The target is an S-adenosyl-L-methionine-dependent methyltransferase from Apiospora kogelbergensis, or possibly one domain of it. Its site is mostly helical, with an adjoining loop, and mixes hydrophobic, polar and charged side chains. The binder is an antibody Fv, numbered sequentially along VH and VL. Every structure and outcome here is computed, and none is measured.

Target sequence: MASSNDTPRIVELAAQISVSVNEMQKRLSDQGMPSPTFGEDSPQSFPIDLHSLRFQILDATAELNEVLSSRRSGA

Starting design: VH: EVQLVESGAEVKKPGSSVKVSCKASGGSISDYYWTWVRQAPGQGLEWVGGFDGDYGTPNYAQKFQGRVTITADESTSTAYMELTSLTSEDTAVYYCARLSYTPSESRGPWGQGTLVTVSS VL: DIQLTQSPSSLSASVGDRVTITCQASQDVYFFLNWYQQKPGKAPNLLIYDANRLQTGVPSRFRGSGSGTDFTFTISSLQPEDIATYYCQQLFNTPWTFGQGTRLEIK

The two are predicted to dock like this:
Amino acid sequence: MASSNDTPRIVELAAQISVSVNEMQKRLSDQGMPSPTFGEDSPQSFPIDLHSLRFQILDATAELNEVLSSRRSGA
Amino acid sequence: EVQLVESGAEVKKPGSSVKVSCKASGGSISDYYWTWVRQAPGQGLEWVGGFDGDYGTPNYAQKFQGRVTITADESTSTAYMELTSLTSEDTAVYYCARLSYTPSESRGPWGQGTLVTVSS
Amino acid sequence: DIQLTQSPSSLSASVGDRVTITCQASQDVYFFLNWYQQKPGKAPNLLIYDANRLQTGVPSRFRGSGSGTDFTFTISSLQPEDIATYYCQQLFNTPWTFGQGTRLEIK
Repeated sequence: MASSNDTPRIVELAAQISVSVNEMQKRLSDQGMPSPTFGEDSPQSFPIDLHSLRFQILDATAELNEVLSSRRSGA
Repeated sequence: EVQLVESGAEVKKPGSSVKVSCKASGGSISDYYWTWVRQAPGQGLEWVGGFDGDYGTPNYAQKFQGRVTITADESTSTAYMELTSLTSEDTAVYYCARLSYTPSESRGPWGQGTLVTVSS
Repeated sequence: DIQLTQSPSSLSASVGDRVTITCQASQDVYFFLNWYQQKPGKAPNLLIYDANRLQTGVPSRFRGSGSGTDFTFTISSLQPEDIATYYCQQLFNTPWTFGQGTRLEIK
């Protein structure tokens, strides 16, 4: 769910990640594919119908990590 | 910066086939999603299909199912879209685009487009 | 297939005007919606992704909002170089369909 302009960005990111992960897991299960892990049976690649989900998750987690681990001057 | 360069314009007769290429200046085929979008003269954009370079099943819009094949050649970093049984309704500019799994890379460049003209 | 309907199909506005274009999806696409600008003879250029995220290098006068089925694209102060056709695209379900486009002209 997209946030209003009153919602803090980190909260918006968390909500978007949750939507994307839940939908990804649903589609993987529907296609009989395993959930991604660091194990040997993890998917080697993702079908194109999962691309937007995967990309959004990676982009959002990168932004979240950047915001929480960066030092700010003057702020 | 990665560039996608498409093959040159083609003139085809009805009933024939066309194969458009899309060569990337860097990166492996297997590291990316590849998509194709077309645009008939004076018309809007239409998604044709795509594939995951890591051996994912190609996905095609239902309208093109049975007539389109999207493939890749890892050795030349080139993706291909072949469309068969051409009609005048297939006259369009065909764009390729590439999307990265890696967040640090720019969101997918588009190729310059390939004009395919189908006329008798 | 998920259908996207843009409104209006065309419009004319003056430099400095606020321009609003809407995109309505036939099904919930959550936030998986992009906005593109296309000038004649050129490939589409991504402006907004994930409904409200500005692509790097895109001027801040461009803004996207909305979620679910109802989305809005806004140019806060129209510039002469914004003459183009604008498209929305959903990326929730394949086929990743586009809206029919909105042609924007300067009065």

VH Tyr101, in CDR-H3, lies against target Arg54. What happens if it becomes Ser? The swap is predicted to weaken binding. Ser101 touches target Phe55 instead, and VH Tyr33 loses its hydrogen bond to the target's Phe46 backbone, so removing the ring may unsettle neighboring contacts in this design.

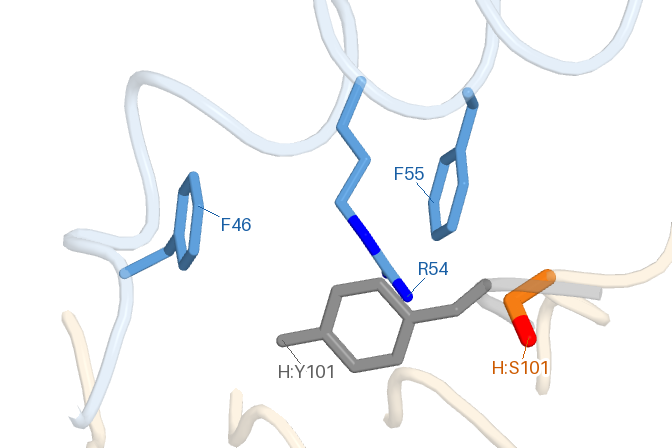
VH Tyr101 to Ser near target Phe46, Arg54 and Phe55, with the old side chain gray, the new one orange and the target blue. Throughout, dashed lines are the polar contacts of just the one model drawn; the discussion ignores those that don't recur across predictions.

VL Leu91, in CDR-L3, hydrogen-bonds to target Ser52 through its backbone. How does Leu91 to Thr fare? It is predicted to improve binding and is carried forward. Thr keeps the backbone bond and adds one from its hydroxyl, which likely suits the small, polar Ser52 better than a hydrocarbon does. VH Tyr101 also trades packing on target Arg54 for a backbone hydrogen bond.

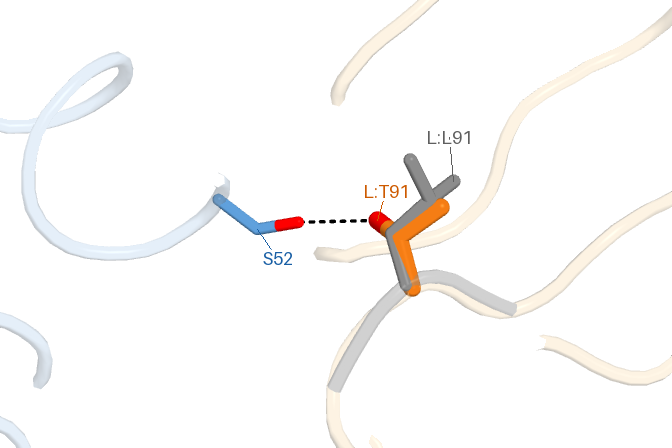
VL Leu91 to Thr beside target Ser52.

What about VH Asp54 to Gln, where CDR-H2 rests on target Ser45? The swap is predicted to be tolerated, with no gain, so Asp stays. Gln makes the same contact, suggesting that the charge matters little here.

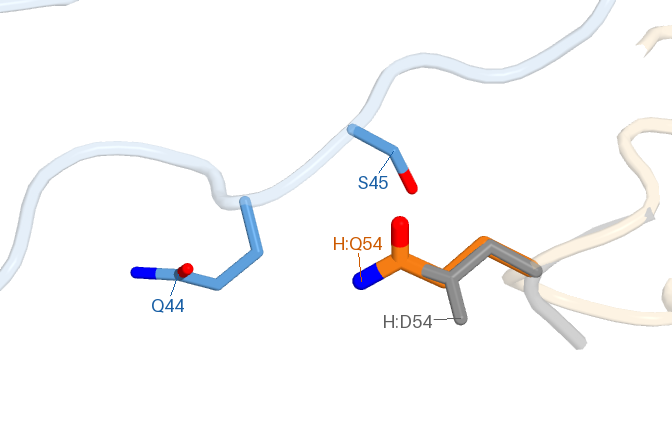
VH Asp54 to Gln beside target Gln44 and Ser45.

VH Tyr33 bonds to the target's Phe46 backbone and touches Ile48 and His51, VH Thr102 grazes target Phe55 and Leu58, and VL Phe31 covers target Gln16, Val19 and Gln56. What follows from Tyr33 to Phe, Thr102 to Val and Phe31 to Gly? The variant ranks far lower. Phe33 cannot make the hydrogen bond, Val102 has no stable contact, and Gly31 leaves its patch almost bare. These losses probably add up, though their shares are unknown.

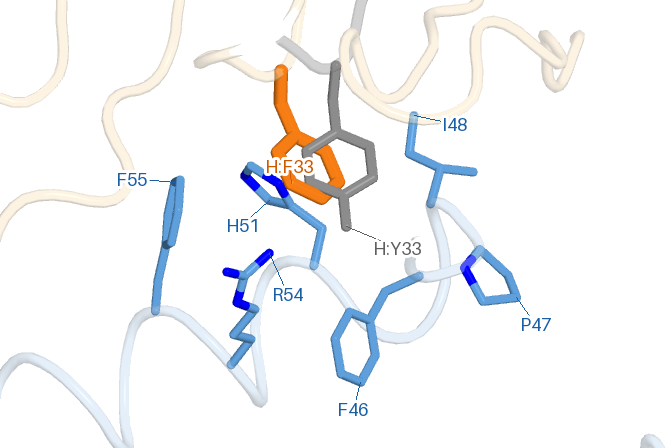
VH Tyr33 to Phe among target Phe46, Pro47, Ile48, His51, Arg54 and Phe55.

VH Asn59, in CDR-H2, touches target Ile48. What does Asn59 to Ile do? The variant ranks about level, and Asn stays. Ile reaches target Asp49 as well, but hydrocarbon beside a carboxylate may offer little.

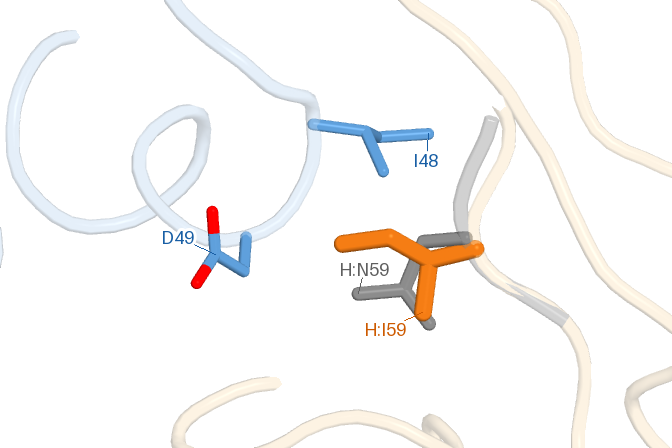
VH Asn59 to Ile beside target Ile48 and Asp49.

VH Leu99, in CDR-H3, sits against target His51. How does Asp compare? This swap is expected to enhance affinity and joins Thr91 in the best design so far. Asp keeps the packing and adds a hydrogen bond to His51, probably because its carboxylate gives the imidazole a polar partner.

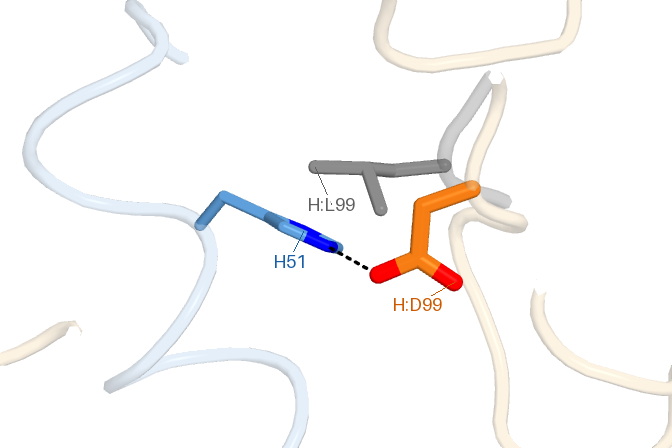
VH Leu99 to Asp beside target His51.

VH Thr102 now touches target Leu58, VL Phe31 covers its usual patch, and VL Arg53 forms salt bridges with target Asp59 and Glu63 while lying near Arg9. What if Thr102 and Arg53 become Leu, and Phe31 becomes Tyr? Together they are predicted to be very damaging. Both leucines make only glancing contact, and Tyr31 retains just target Gln16. Losing the salt bridges and aromatic packing plausibly outweighs any relief from repulsion by Arg9.

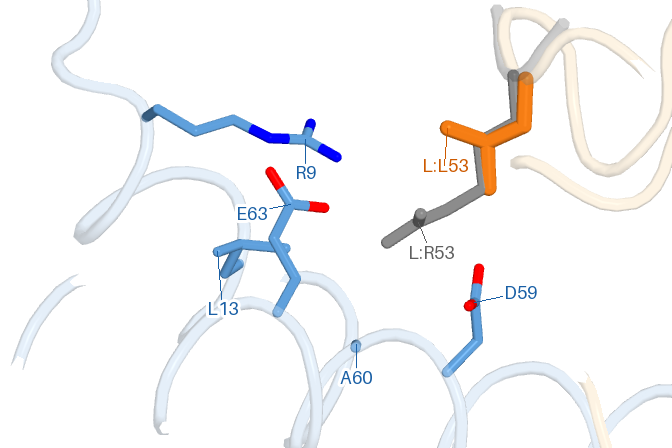
VL Arg53 to Leu among target Arg9, Leu13, Asp59, Ala60 and Glu63.

VH Tyr33 rests on target Ile48 and His51, and VH Ser100 skims His51 and Phe55. VL Phe92 touches target Glu23 and bonds to Arg27 through its backbone. How do Tyr33 to Arg, Ser100 to Gly and Phe92 to Met fare? Predicted binding weakens sharply. The binder shifts: Arg33 moves to target Phe55, Gly100 remains marginal, and Met92 touches target Glu23 and Leu53 without the Arg27 bond. CDR-H2 gives up contacts with target Ser45 and Phe46 for Arg54, apparently a poor exchange.

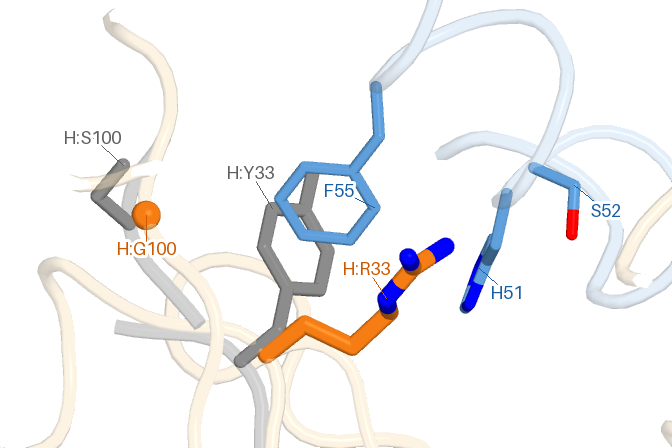
VH Tyr33 to Arg and Ser100 to Gly near target His51, Ser52 and Phe55, with the old binder laid onto the new pose.

VH Arg107 lies on target Phe55, while VL Tyr30 and Phe31 share target Val19. What comes of Arg107 to Leu, Tyr30 to Arg and Phe31 to Ile? The variant ranks far lower. Its position on the target is too uncertain to assign contacts. Removing both CDR-L1 rings may contribute, but that is conjecture.

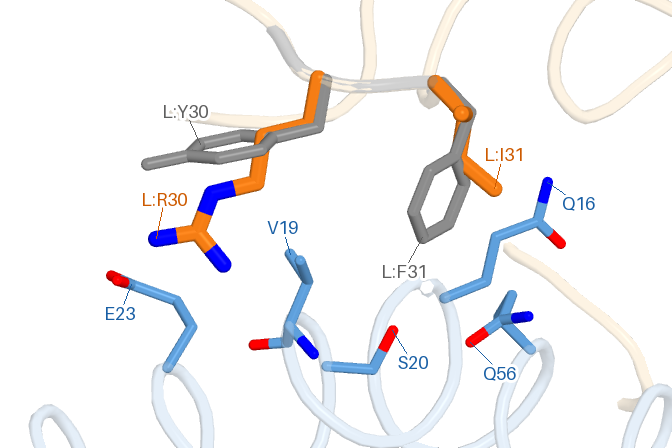
VL Phe31 to Ile and Tyr30 to Arg near target Gln16, Val19, Ser20, Glu23 and Gln56, with the variant laid onto the earlier pose.

With VH Asp99 in place, what does VH Asp54 to Gln do at its contact with target Ser45? Again it is predicted to be tolerated without benefit, and Asp stays. Gln still touches Ser45, so either polar side chain seems adequate.

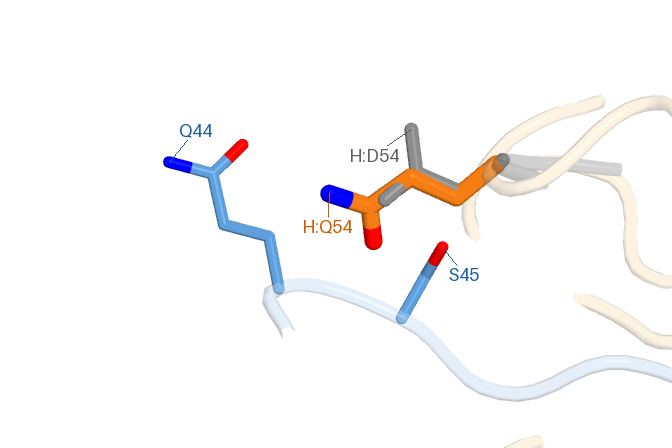
VH Asp54 to Gln near target Gln44 and Ser45.

VH Ser100 only brushes target His51 and Phe55. What happens with Tyr there? The swap is expected to reduce affinity. The larger ring makes no closer contact, and the contacts do not explain the decline.

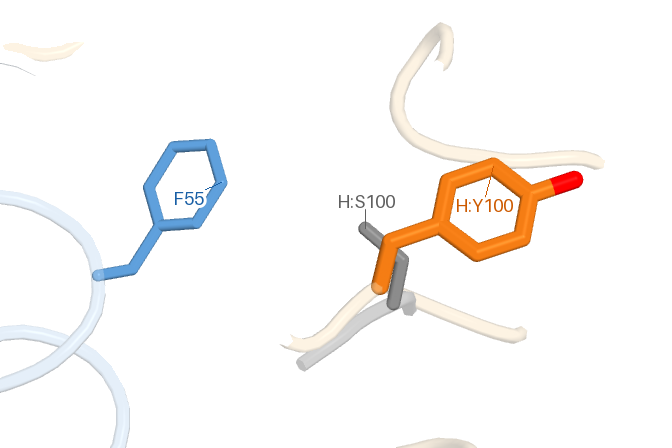
VH Ser100 to Tyr near target Phe55.

VL Tyr30 touches target Val19, VL Asp50 sits near the like-charged target Asp59, and VL Asn93 hydrogen-bonds to target Arg27. What about Tyr30 to Phe, Asp50 to Glu and Asn93 to Tyr? The combination is predicted to impair binding severely. Phe30 keeps its contact, and Glu50 gains a salt bridge with target Arg9 but stays near Asp59. Tyr93 merely packs against Arg27, while VL Tyr49 loses its bond to target Asp59 and VL Trp96 leaves target His51. Those losses may outweigh the new bridge.

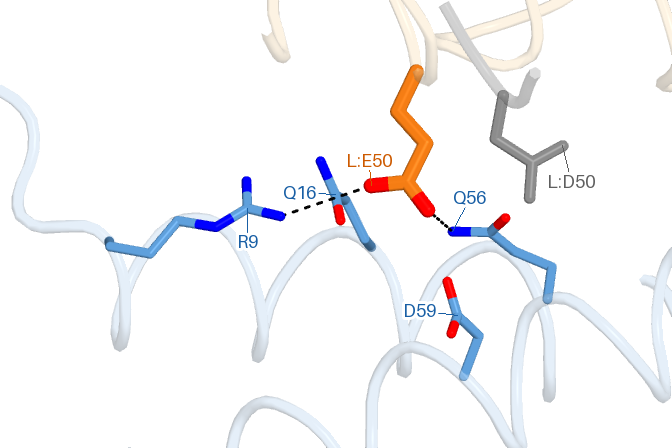
VL Asp50 to Glu among target Arg9, Gln16, Gln56 and Asp59.

VH Tyr33 lies on target Ile48 and His51, VH Gly50 grazes Ile48, and VH Ser100 skims His51 and Phe55. What if Tyr33 and Gly50 become Phe, and Ser100 becomes Leu? The variant ranks lower. Phe50 reaches target Asp49 and His51, Phe33 loses Ile48, and Leu100 stays peripheral. Despite new contacts elsewhere, VH Asp52 and Asp54 let go of the target loop, perhaps displaced by the added bulk.

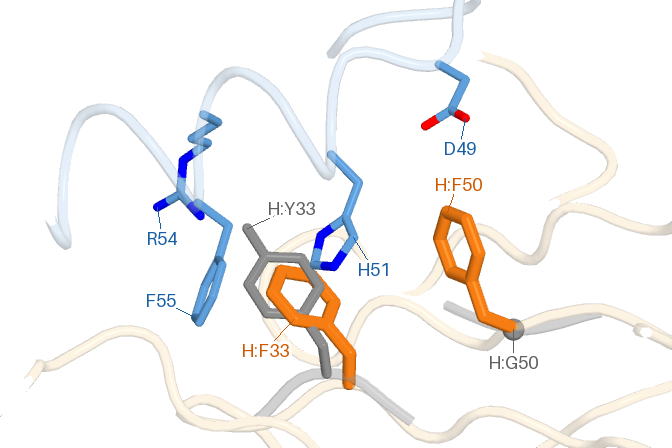
VH Tyr33 to Phe and Gly50 to Phe near target Asp49, His51, Arg54 and Phe55, with the old binder laid onto the new pose.

VH Tyr33 and Asn59 both touch target Ile48, and VH Tyr101 bonds to target Arg54 through its backbone. How do Tyr33 to Ser, Asn59 to Ile and Tyr101 to Ser fare together? They are predicted to be advantageous, and all are kept. Ser33 still touches target Ile48 and His51, Ile59 adds target Asp49, and Ser101 preserves the backbone bond, which needs no ring. Some hydrogen bonds elsewhere disappear, so the contacts do not readily explain the gain. In earlier designs, Ile59 alone was neutral and Ser101 alone ranked lower. Context seems to matter, and no single swap can take the credit.

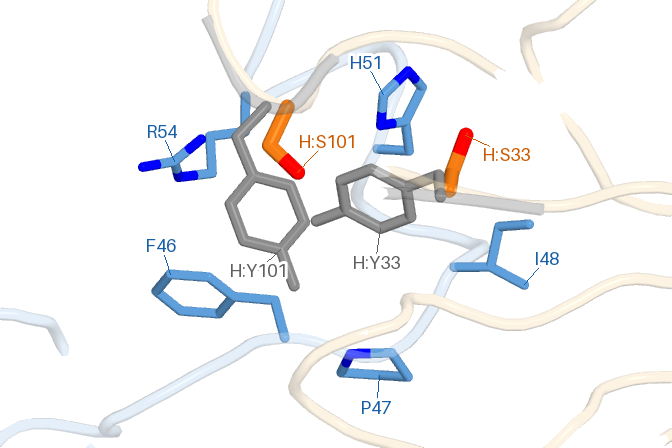
VH Tyr33 to Ser and Tyr101 to Ser among target Phe46, Pro47, Ile48, His51 and Arg54.

VH Phe51, in CDR-H2, hardly reaches target Ile48. What does Phe51 to Met do? It is predicted to weaken binding greatly. Met is just as distant, but VH Ser33 loses target Ile48, and VH Asp54 and Tyr55 lose target Ser45. A new salt bridge from VH Asp31 to target Arg54 evidently fails to compensate. Phe51 may support the shape of the binding loops from within.

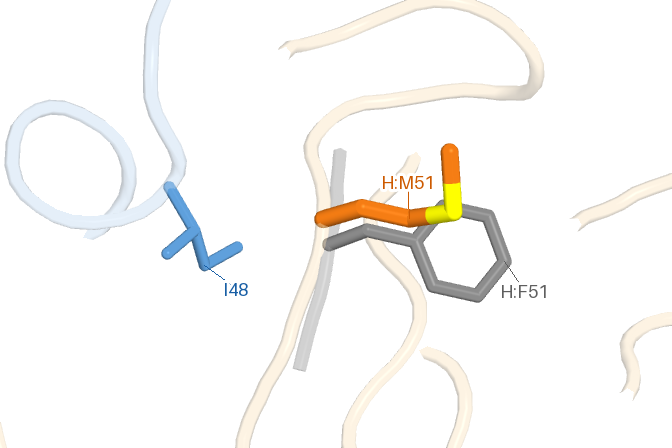
VH Phe51 to Met near target Ile48.

The best design overall carries VH Ser33, Ile59, Asp99 and Ser101 with VL Thr91. It ranks far higher than the start, and its interface is predicted with confidence.

Final design: VH: EVQLVESGAEVKKPGSSVKVSCKASGGSISDYSWTWVRQAPGQGLEWVGGFDGDYGTPIYAQKFQGRVTITADESTSTAYMELTSLTSEDTAVYYCARDSSTPSESRGPWGQGTLVTVSS VL: DIQLTQSPSSLSASVGDRVTITCQASQDVYFFLNWYQQKPGKAPNLLIYDANRLQTGVPSRFRGSGSGTDFTFTISSLQPEDIATYYCQQTFNTPWTFGQGTRLEIK

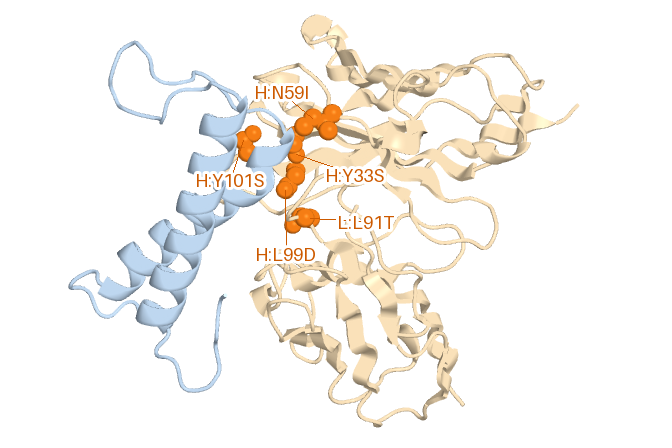
The final complex, with the target pale blue, the binder pale orange and side chains that differ from the start as orange spheres.

The predictions favor short polar partners for target His51 and Ser52, supplied by VH Asp99 and VL Thr91, the swaps that each helped alone. Around them, VL Trp96 and VH Ile59 cover target Ile48, VH Tyr55 lies along the target loop, and VH Pro103 and Arg107 meet target Phe55. Small serines serve at VH 33 and 101 in this combination, and either Asp or Gln suits VH 54.

On VL, the predictions favor keeping aromatic rings at 30, 31 and 32 against the target's Val19, Leu53 and Gln56 surface, Arg53 opposite target Asp59 and Glu63, and Phe92 and Asn93 bonded to target Arg27. That evidence is less direct, coming from grouped swaps and modelled contacts. The predictions discourage enlarging VH Ser100, exchanging VH Phe51 for Met, and combinations that strip away these rings and polar bonds or pull CDR-H2 off the target loop.